# Tuning an antibody Fv against a streptococcal bacteriocin immunity protein

The target is a bacteriocin immunity protein from Streptococcus. The antibody Fv sits on a largely helical face that includes a short, serine-bearing loop.

Target sequence: MSGLNWFSGGNERQQQASLLIKDLVADLKQSGGKEPLQKVLLSFDEELKRGESSIPFILSRMTVAVSTVLKEHQITLSAKESDQLDDLYALLQIRYGY

Starting Fv: VH: QVQLQESGAELVRPGASVKLSCKASGYTFTSYEMNWVKQRPGQGLEWIGNILIVVDVSNYNQKFKDKATLTVDKSSNTAYIQLSSPTSEDSAVYYCTRDYKNSLYWGQGTTLTVSA VL: DIQLTQSPALMSASPGEKVTMTCSASSSVNLMYWYQQKPRSSPKPWIYLTPNLSSGVPARFSGSGSGTSYSLTISSMEAEDAATYYCQQLTSSPLTFGGGTKLELK

Structure prediction before any mutation:
């Protein structure tokens, strides 16, 4: 998470989340056998881009879906992939104002 | 316009398996999760589980893991809940729901009655 | 599992009275929702991500709270507000609902 300088409105957070998802999906494609996780991440990225729901609502469902897919398909993430996922969750949990 | 059309009321005998349906329209079916919720008179609302349609993976409330099976037919945009070995405790209204604008969009509900 | 306890289970109020009902969580939650349900109808979204009002909800309704303690308030009771209100959390799976507060017109 170090080096992030984009604590602004929701559009910027969504755009950075989409970049993290793109990079994570690219790494998942290289290791094979992780296609269900790729589909889940891309589905939630589409939802983020549509802007119909708030980020906390999307994040809550995303974390459950990812955990389920990892379990059901016996997917083990590399250290890098785990760090990328943690970075994505941390980004989406950032609050603005108050 | 989003619509969730649930199947009609069912009257079944104990032990006779039953399958309730929820036909979705007005949106891309595979882009959203489908949830099922049970409501018994005076008992409030219980989340049964959901299905992440894009990968056909179901998550169940532990209470319902041996009772309910959630499936989908992507070609007909229809979600199903199958209840095994129904008893009088399974008599309830069953709702399908999907996420919509920071909450759940609810079908009209299907009343299931399990006769004595 | 996060258990939600709503209080009171049953209450009544005359038109014009202030109404407050509570939802307590067994552990901290940050995604608290409220639904209104009338007889023979499906639940309707009422408050999302407390304190935000769902579309079409009268301004006399408000939601507040954080952590383990949440409330729904009606500043001035109207006859149409008689219903059962449920809280729901989406912080942790399984999704759980409170047992409901039935609000009757006195």
């Amino acid at each position: 998470m170090s080096g992030l300088n984009w604590f602004s409105g929701g559009n910027e957070r969504q755009q950075q989340a989409s970049l993290l998802i793109k990079d994570l999906v690219a790494d998942l494609k290289q290791s094979g056998g992780k296609e269900p996780l790729q589909k889940v991440l891309l589905s939630f990225d589409e939802e983020l881009k549509r802007g119909e729901s708030s980020i906390p609502f999307i994040l809550s469902r995303m974390t459950v879906a990812v955990s389920t897919v990892l379990k059901e398909h016996q997917i083990t993430l590399s250290a890098k992939e785990s760090d990328q996922l943690d970075d994505l969750y941390a980004l989406l949990q950032i609050r603005y104002g108050y | 316009q989003v619509q969730l059309q649930e199947s009609g009321a069912e009257l079944v005998r104990p032990g006779a398996s039953v399958k309730l349906s929820c036909k979705a329209s007005g949106y891309t079916f595979t882009s959203y999760e489908m949830n099922w919720v049970k409501q018994r008179p005076g008992q409030g609302l219980e989340w049964i589980g959901n299905i992440l349609i894009v990968v056909d993976v179901s998550n169940y409330n532990q209470k319902f893991k041996d009772k309910a099976t959630l499936t989908v037919d992507k070609s007909s945009n229809t979600a199903y809940i199958q209840l095994s070995s129904p008893t009088s405790e399974d008599s309830a209204v069953y709702y399908c729901t999907r996420d919509y604008k920071n909450s759940l969009y609810w079908g009209q509900g299907t009343t299931l009655t399990v006769s004595a | 599992d996060i258990q939600l306890t709503q209080s009171p289970a049953l209450m009544s109020a005359s038109p014009g009275e202030k109404v407050t009902m509570t939802c307590s969580a067994s552990s901290s939650v940050n995604l608290m929702y409220w639904y209104q349900q009338k007889p023979r109808s499906s639940p309707k979204p009422w408050i999302y991500l407390t304190p935000n009002l769902s579309s079409g909800v009268p301004a006399r309704f408000s939601g507040s709270g954080s952590g383990t303690s949440y409330s729904l308030t009606i500043s001035s009771m109207e006859a149409e507000d008689a219903a059962t209100y449920y809280c729901q959390q989406l912080t942790s799976s399984p999704l759980t609902f409170g047992g409901g507060t039935k609000l009757e017109l006195k």

Every structure and outcome here is a computed prediction, with no measured affinity behind it. Numbering is sequential along each chain, and each candidate is compared with the parent sequence, the best design so far.

## 1. Heavy-chain N102D

Heavy-chain Asn102, in CDR-H3, lies against target Ser53 and Ser54 and hydrogen-bonds to both. Aspartate here is predicted to stabilize the complex greatly, and this candidate becomes the parent sequence. Asp102 keeps those bonds and also reaches target Phe57, while light-chain Leu31 loosens from target Pro56. The carboxylate probably accepts stronger hydrogen bonds from the loop than the amide does.

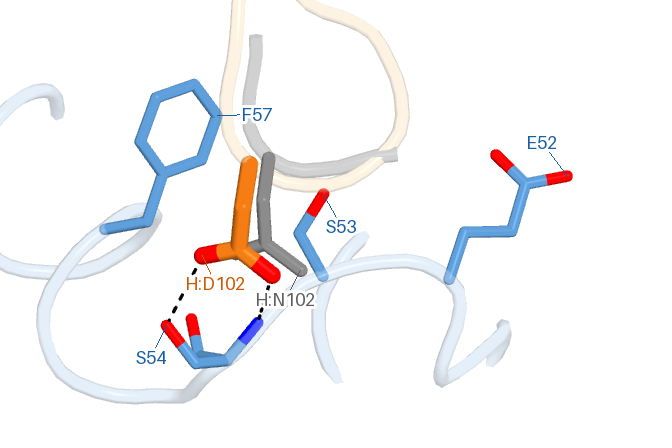
Heavy-chain N102D, with the old side chain gray, the new one orange, and target Glu52, Ser53, Ser54 and Phe57 blue. Only one of the repeated predictions is pictured each time, with dashes for its possible hydrogen bonds; the discussion ignores those that don't recur across predictions.

## 2. Heavy-chain Y32R

In CDR-H1, Tyr32 rests on target Glu47 and hydrogen-bonds to target Arg50 and Glu52. Arginine leaves predicted stability about the same, so the parent sequence stays. It forms salt bridges with target Glu46 and Glu47 but approaches target Arg50 and Arg61, so attraction and repulsion plausibly cancel.

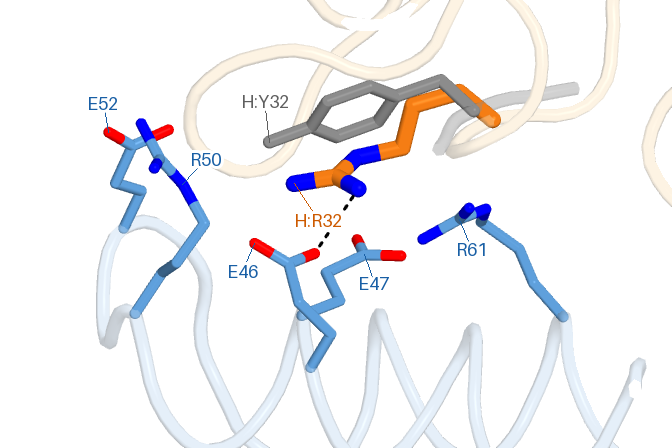
Heavy-chain Y32R with target Glu46, Glu47, Arg50, Glu52 and Arg61.

## 3. Heavy-chain S31Q + light-chain S93D

Ser31 of CDR-H1 grazes target Ser43 and Arg50, while Ser93 of CDR-L3 contacts target Val64. The pair is predicted to destabilize the complex severely, and no reliable binding geometry emerges. A carboxylate beside valine may be costly, but neither mutation is isolated.

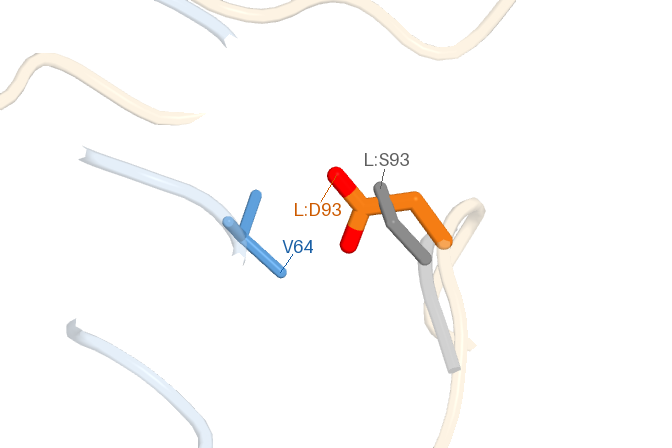
Light-chain S93D, overlaid on the parent's pose, with target Val64.

## 4. Light-chain L31F

Leu31, in CDR-L1, only brushes target Pro56 and Ser60. Phenylalanine is predicted to stabilize the complex and is carried forward. Its ring settles against target Trp6 and Pro56, likely covering nonpolar surface that leucine reaches poorly. Elsewhere, light-chain Leu90 gains contact with target Ser60, and light-chain Ser93 leaves target Val64.

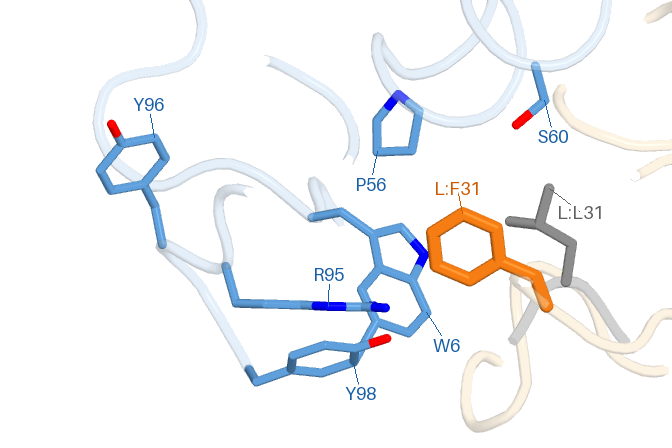
Light-chain L31F with target residues including Trp6, Pro56 and Ser60.

## 5. Heavy-chain D102S + S103G

In CDR-H3, Asp102 holds the target's serine loop and Phe57, which the neighboring Ser103 just skims. Shrinking both brings a large predicted destabilization. Ser102 makes no lasting target contact, and heavy-chain Asn59 loses its hydrogen bond to target Thr68, although heavy-chain Lys101 gains a backbone bond to target Glu52. Losing the aspartate network is the likely cause, though glycine's flexibility may contribute.

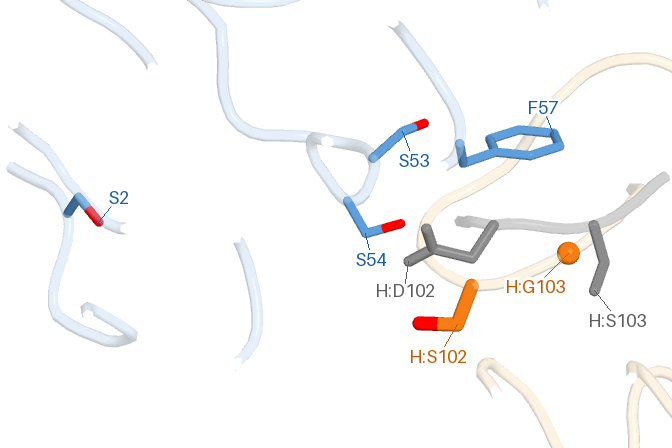
Heavy-chain D102S + S103G with target Ser53, Ser54 and Phe57.

## 6. Light-chain L90K

Leu90 of CDR-L3 nestles against target Phe57, Ser60 and Arg61. Lysine is predicted to destabilize the complex strongly, and the Fv can no longer be placed with confidence. Presumably a positive charge is hard to bury this close to an arginine.

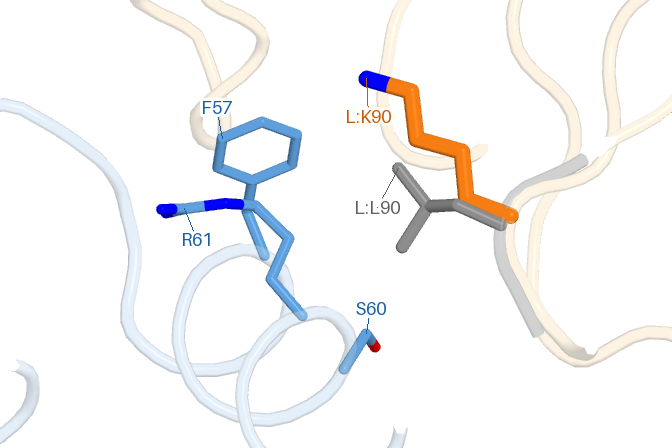
Light-chain L90K, overlaid on the parent's pose, with target Phe57, Ser60 and Arg61.

## 7. Light-chain N52G

Asn52, in CDR-L2, makes only glancing contact with target Trp6. Predicted stability is essentially unchanged with glycine, which is not kept. That faint contact disappears, suggesting it contributes little.

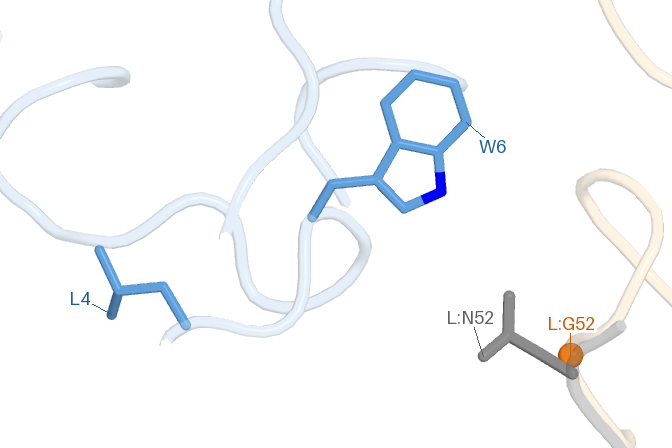
Light-chain N52G with target Leu4 and Trp6.

## 8. Heavy-chain N59F

Asn59 of CDR-H2 leans on target Thr68 and hydrogen-bonds to it. This candidate is predicted to destabilize the complex. Phenylalanine still touches the threonine but cannot form the bond, and light-chain Leu90 loses target Ser60. That change across the interface suggests the bulky ring shifts how the Fv sits.

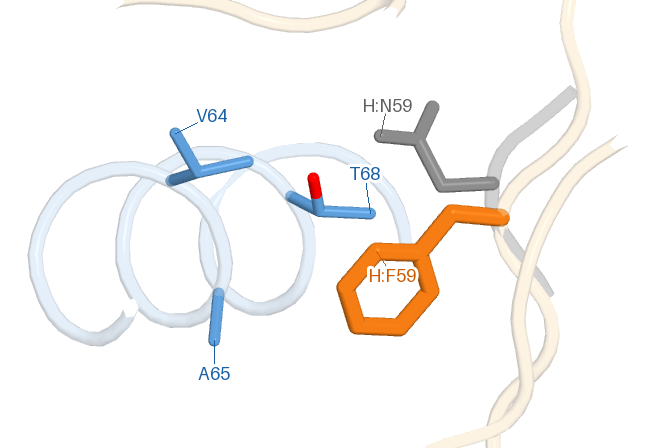
Heavy-chain N59F with target Val64, Ala65 and Thr68.

## 9. Heavy-chain Y100S + S103Y

Within CDR-H3, Tyr100 lies against target Glu52, and Ser103 grazes target Phe57. Together the mutations are predicted to destabilize the complex greatly. Neither new residue engages the target firmly. Heavy-chain Arg98 loses its salt bridge to target Glu52, and heavy-chain Asp102 loses both its backbone bond to target Ser53 and its contact with target Phe57. The CDR-H3 loop appears to be displaced.

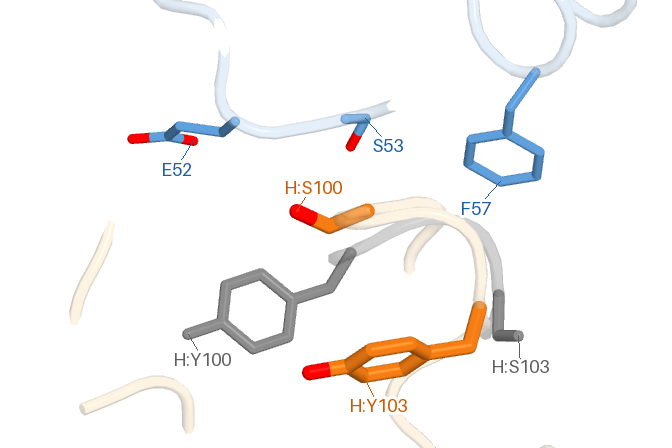
Heavy-chain Y100S + S103Y with target Glu52, Ser53 and Phe57.

## 10. Heavy-chain N59V

Here valine replaces heavy-chain Asn59, the hydrogen-bond partner of target Thr68. The complex is predicted to be about as stable as before, and the parent sequence stands. Valine touches the threonine without bonding to it, so phenylalanine's penalty probably reflects size more than the missing bond.

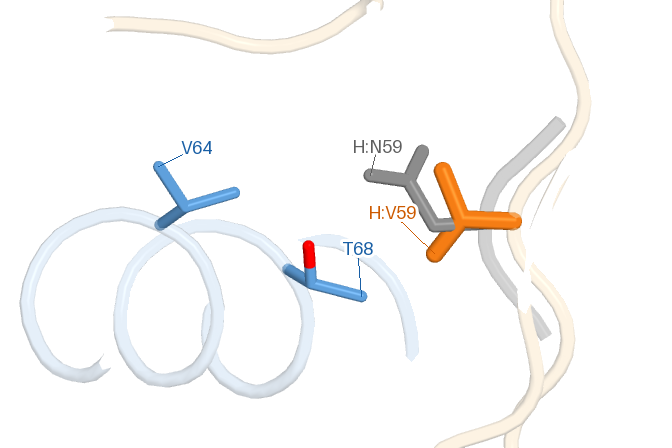
Heavy-chain N59V with target Val64 and Thr68.

## 11. Heavy-chain Y100F + light-chain Y48W

Heavy-chain Tyr100 contacts target Glu52, whereas light-chain Tyr48, in the framework, has no consistent target partner. The combination is predicted to destabilize the complex. Phe100 merely skims target Ser53, and Trp48 brushes target Phe7 and Ser54. Either the lost glutamate contact or the larger framework ring could be responsible.

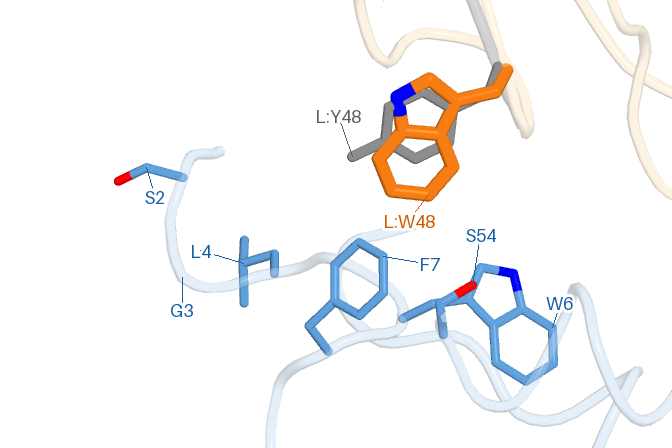
Light-chain Y48W with target residues including Trp6, Phe7 and Ser54.

## 12. Light-chain P51D + L90R

Pro51 of CDR-L2 has no lasting target contact, while Leu90 of CDR-L3 meets target Phe57, Ser60 and Arg61. A large destabilization is predicted, with no dependable structure to inspect. Arginine may repeat lysine's charge problem at position 90, though replacing the proline could also matter.

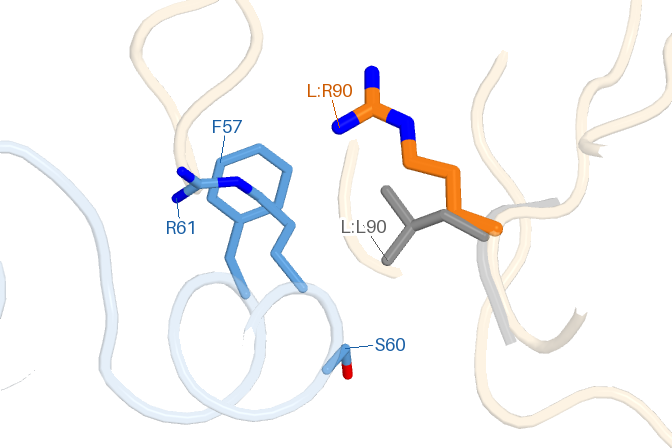
Light-chain L90R, overlaid on the parent's pose, with target Phe57, Ser60 and Arg61.

## 13. Light-chain F31R + T91A

Light-chain Phe31 covers target Trp6 and Pro56, and Thr91 of CDR-L3 lightly touches target Thr63 and Val64. This candidate is predicted to destabilize the complex sharply, and its placement is uncertain. Trading a well-seated ring for a charge is a plausible cause, but the alanine's share is unknown.

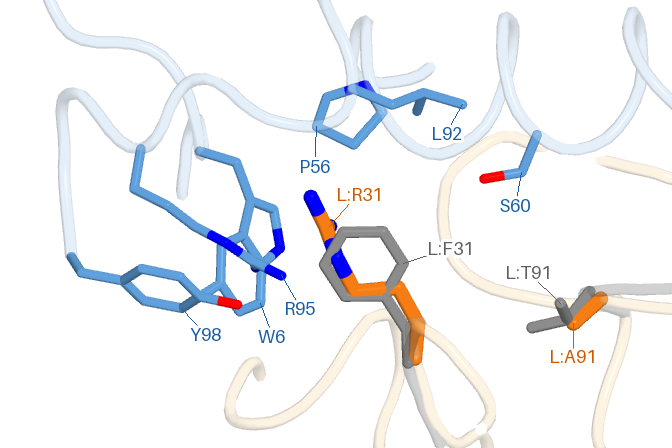
Light-chain F31R + T91A, overlaid on the parent's pose, with target residues including Trp6, Pro56 and Arg95.

## 14. Heavy-chain Y100S

Heavy-chain Tyr100, which rests on target Glu52, now changes alone. Predicted stability hardly moves, and the mutation is not adopted. Serine hydrogen-bonds to the same glutamate, perhaps making up for the ring. The loss in candidate 9 therefore seems to come from S103Y, alone or in combination.

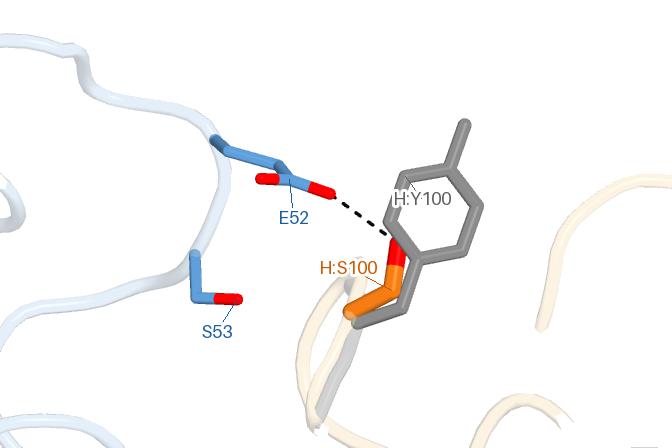
Heavy-chain Y100S with target Glu52 and Ser53.

## 15. Heavy-chain S103F

Heavy-chain Ser103 sits just within reach of target Phe57. Phenylalanine here is predicted to destabilize the complex. The contact remains marginal, while heavy-chain Arg98 loses its salt bridge to target Glu52 and light-chain Leu90 slips off target Ser60. As with tyrosine, a large ring seems to disturb its neighbors without gaining anything.

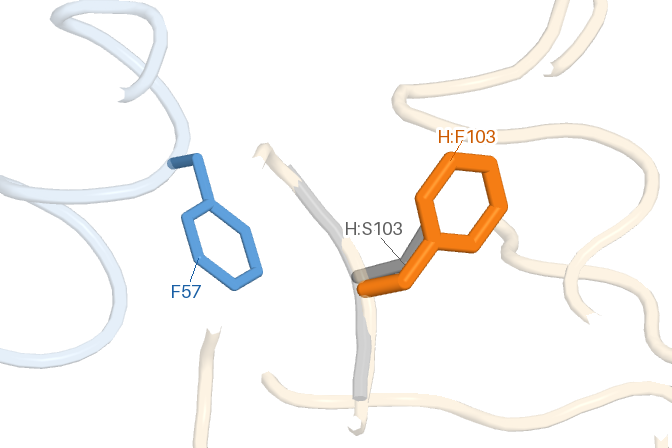
Heavy-chain S103F with target Phe57.

## 16. Heavy-chain D99P + light-chain L90I

Asp99 of CDR-H3 contacts target Phe57 and forms a salt bridge with target Arg61. Light-chain Leu90 touches both, as well as target Ser60. The pair is predicted to stabilize the complex and is kept. Pro99 lies against target Phe57 and Arg61 without the salt bridge, and Ile90 retains target Phe57 and Ser60. Proline may stiffen the loop while heavy-chain Glu33 still pairs with the arginine, or isoleucine may fit better; the contacts do not settle which.

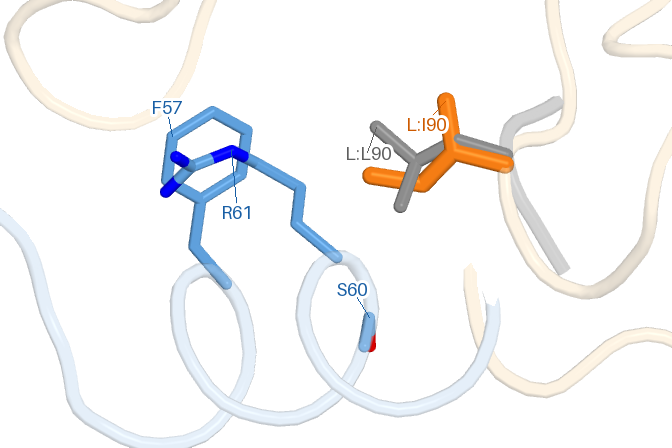
Light-chain L90I with target Phe57, Ser60 and Arg61.

## What this target wants from a binder

The best design is candidate 16, carrying heavy-chain D99P + N102D and light-chain L31F + L90I. Its interface is confidently modelled, and its complex is predicted to be far more stable than the starting one.

Final Fv: VH: QVQLQESGAELVRPGASVKLSCKASGYTFTSYEMNWVKQRPGQGLEWIGNILIVVDVSNYNQKFKDKATLTVDKSSNTAYIQLSSPTSEDSAVYYCTRPYKDSLYWGQGTTLTVSA VL: DIQLTQSPALMSASPGEKVTMTCSASSSVNFMYWYQQKPRSSPKPWIYLTPNLSSGVPARFSGSGSGTSYSLTISSMEAEDAATYYCQQITSSPLTFGGGTKLELK

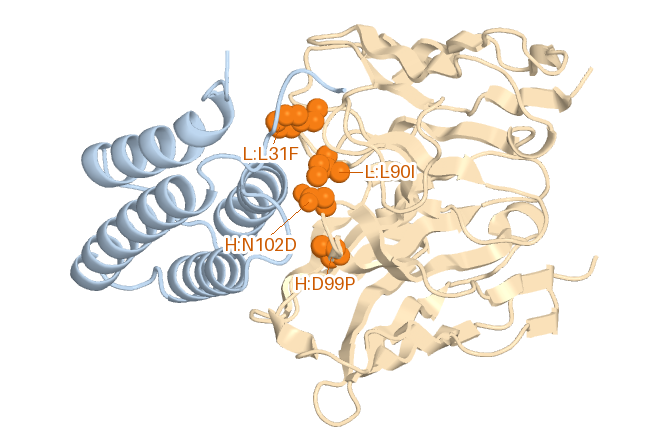
The final complex, with the target pale blue, the binder pale orange, and side chains that differ from the start as orange spheres.

The predictions favor aspartate at heavy-chain 102, bonded to target Ser53 and Ser54, and an aromatic ring at light-chain 31 against target Trp6 and Pro56. Around target Phe57 they favor nonpolar packing, supplied by heavy-chain Pro99 and light-chain Ile90, tested only together, alongside light-chain Tyr33. Heavy-chain Tyr32 and Glu33 provide polar partners for target Arg50, Glu52 and Arg61. In CDR-H2, Leu52, Val55 and Val57, which are never varied, cover the adjoining helical surface.

Valine at heavy-chain 59, serine at heavy-chain 100, arginine at heavy-chain 32 and glycine at light-chain 52 are each tolerated without predicted gain. The predictions disfavor large rings at heavy-chain 59 and 103 and positive charge at light-chain 90. On the weaker evidence of paired mutations, they also disfavor removing heavy-chain Asp102 or introducing arginine at light-chain 31 or aspartate at light-chain 93.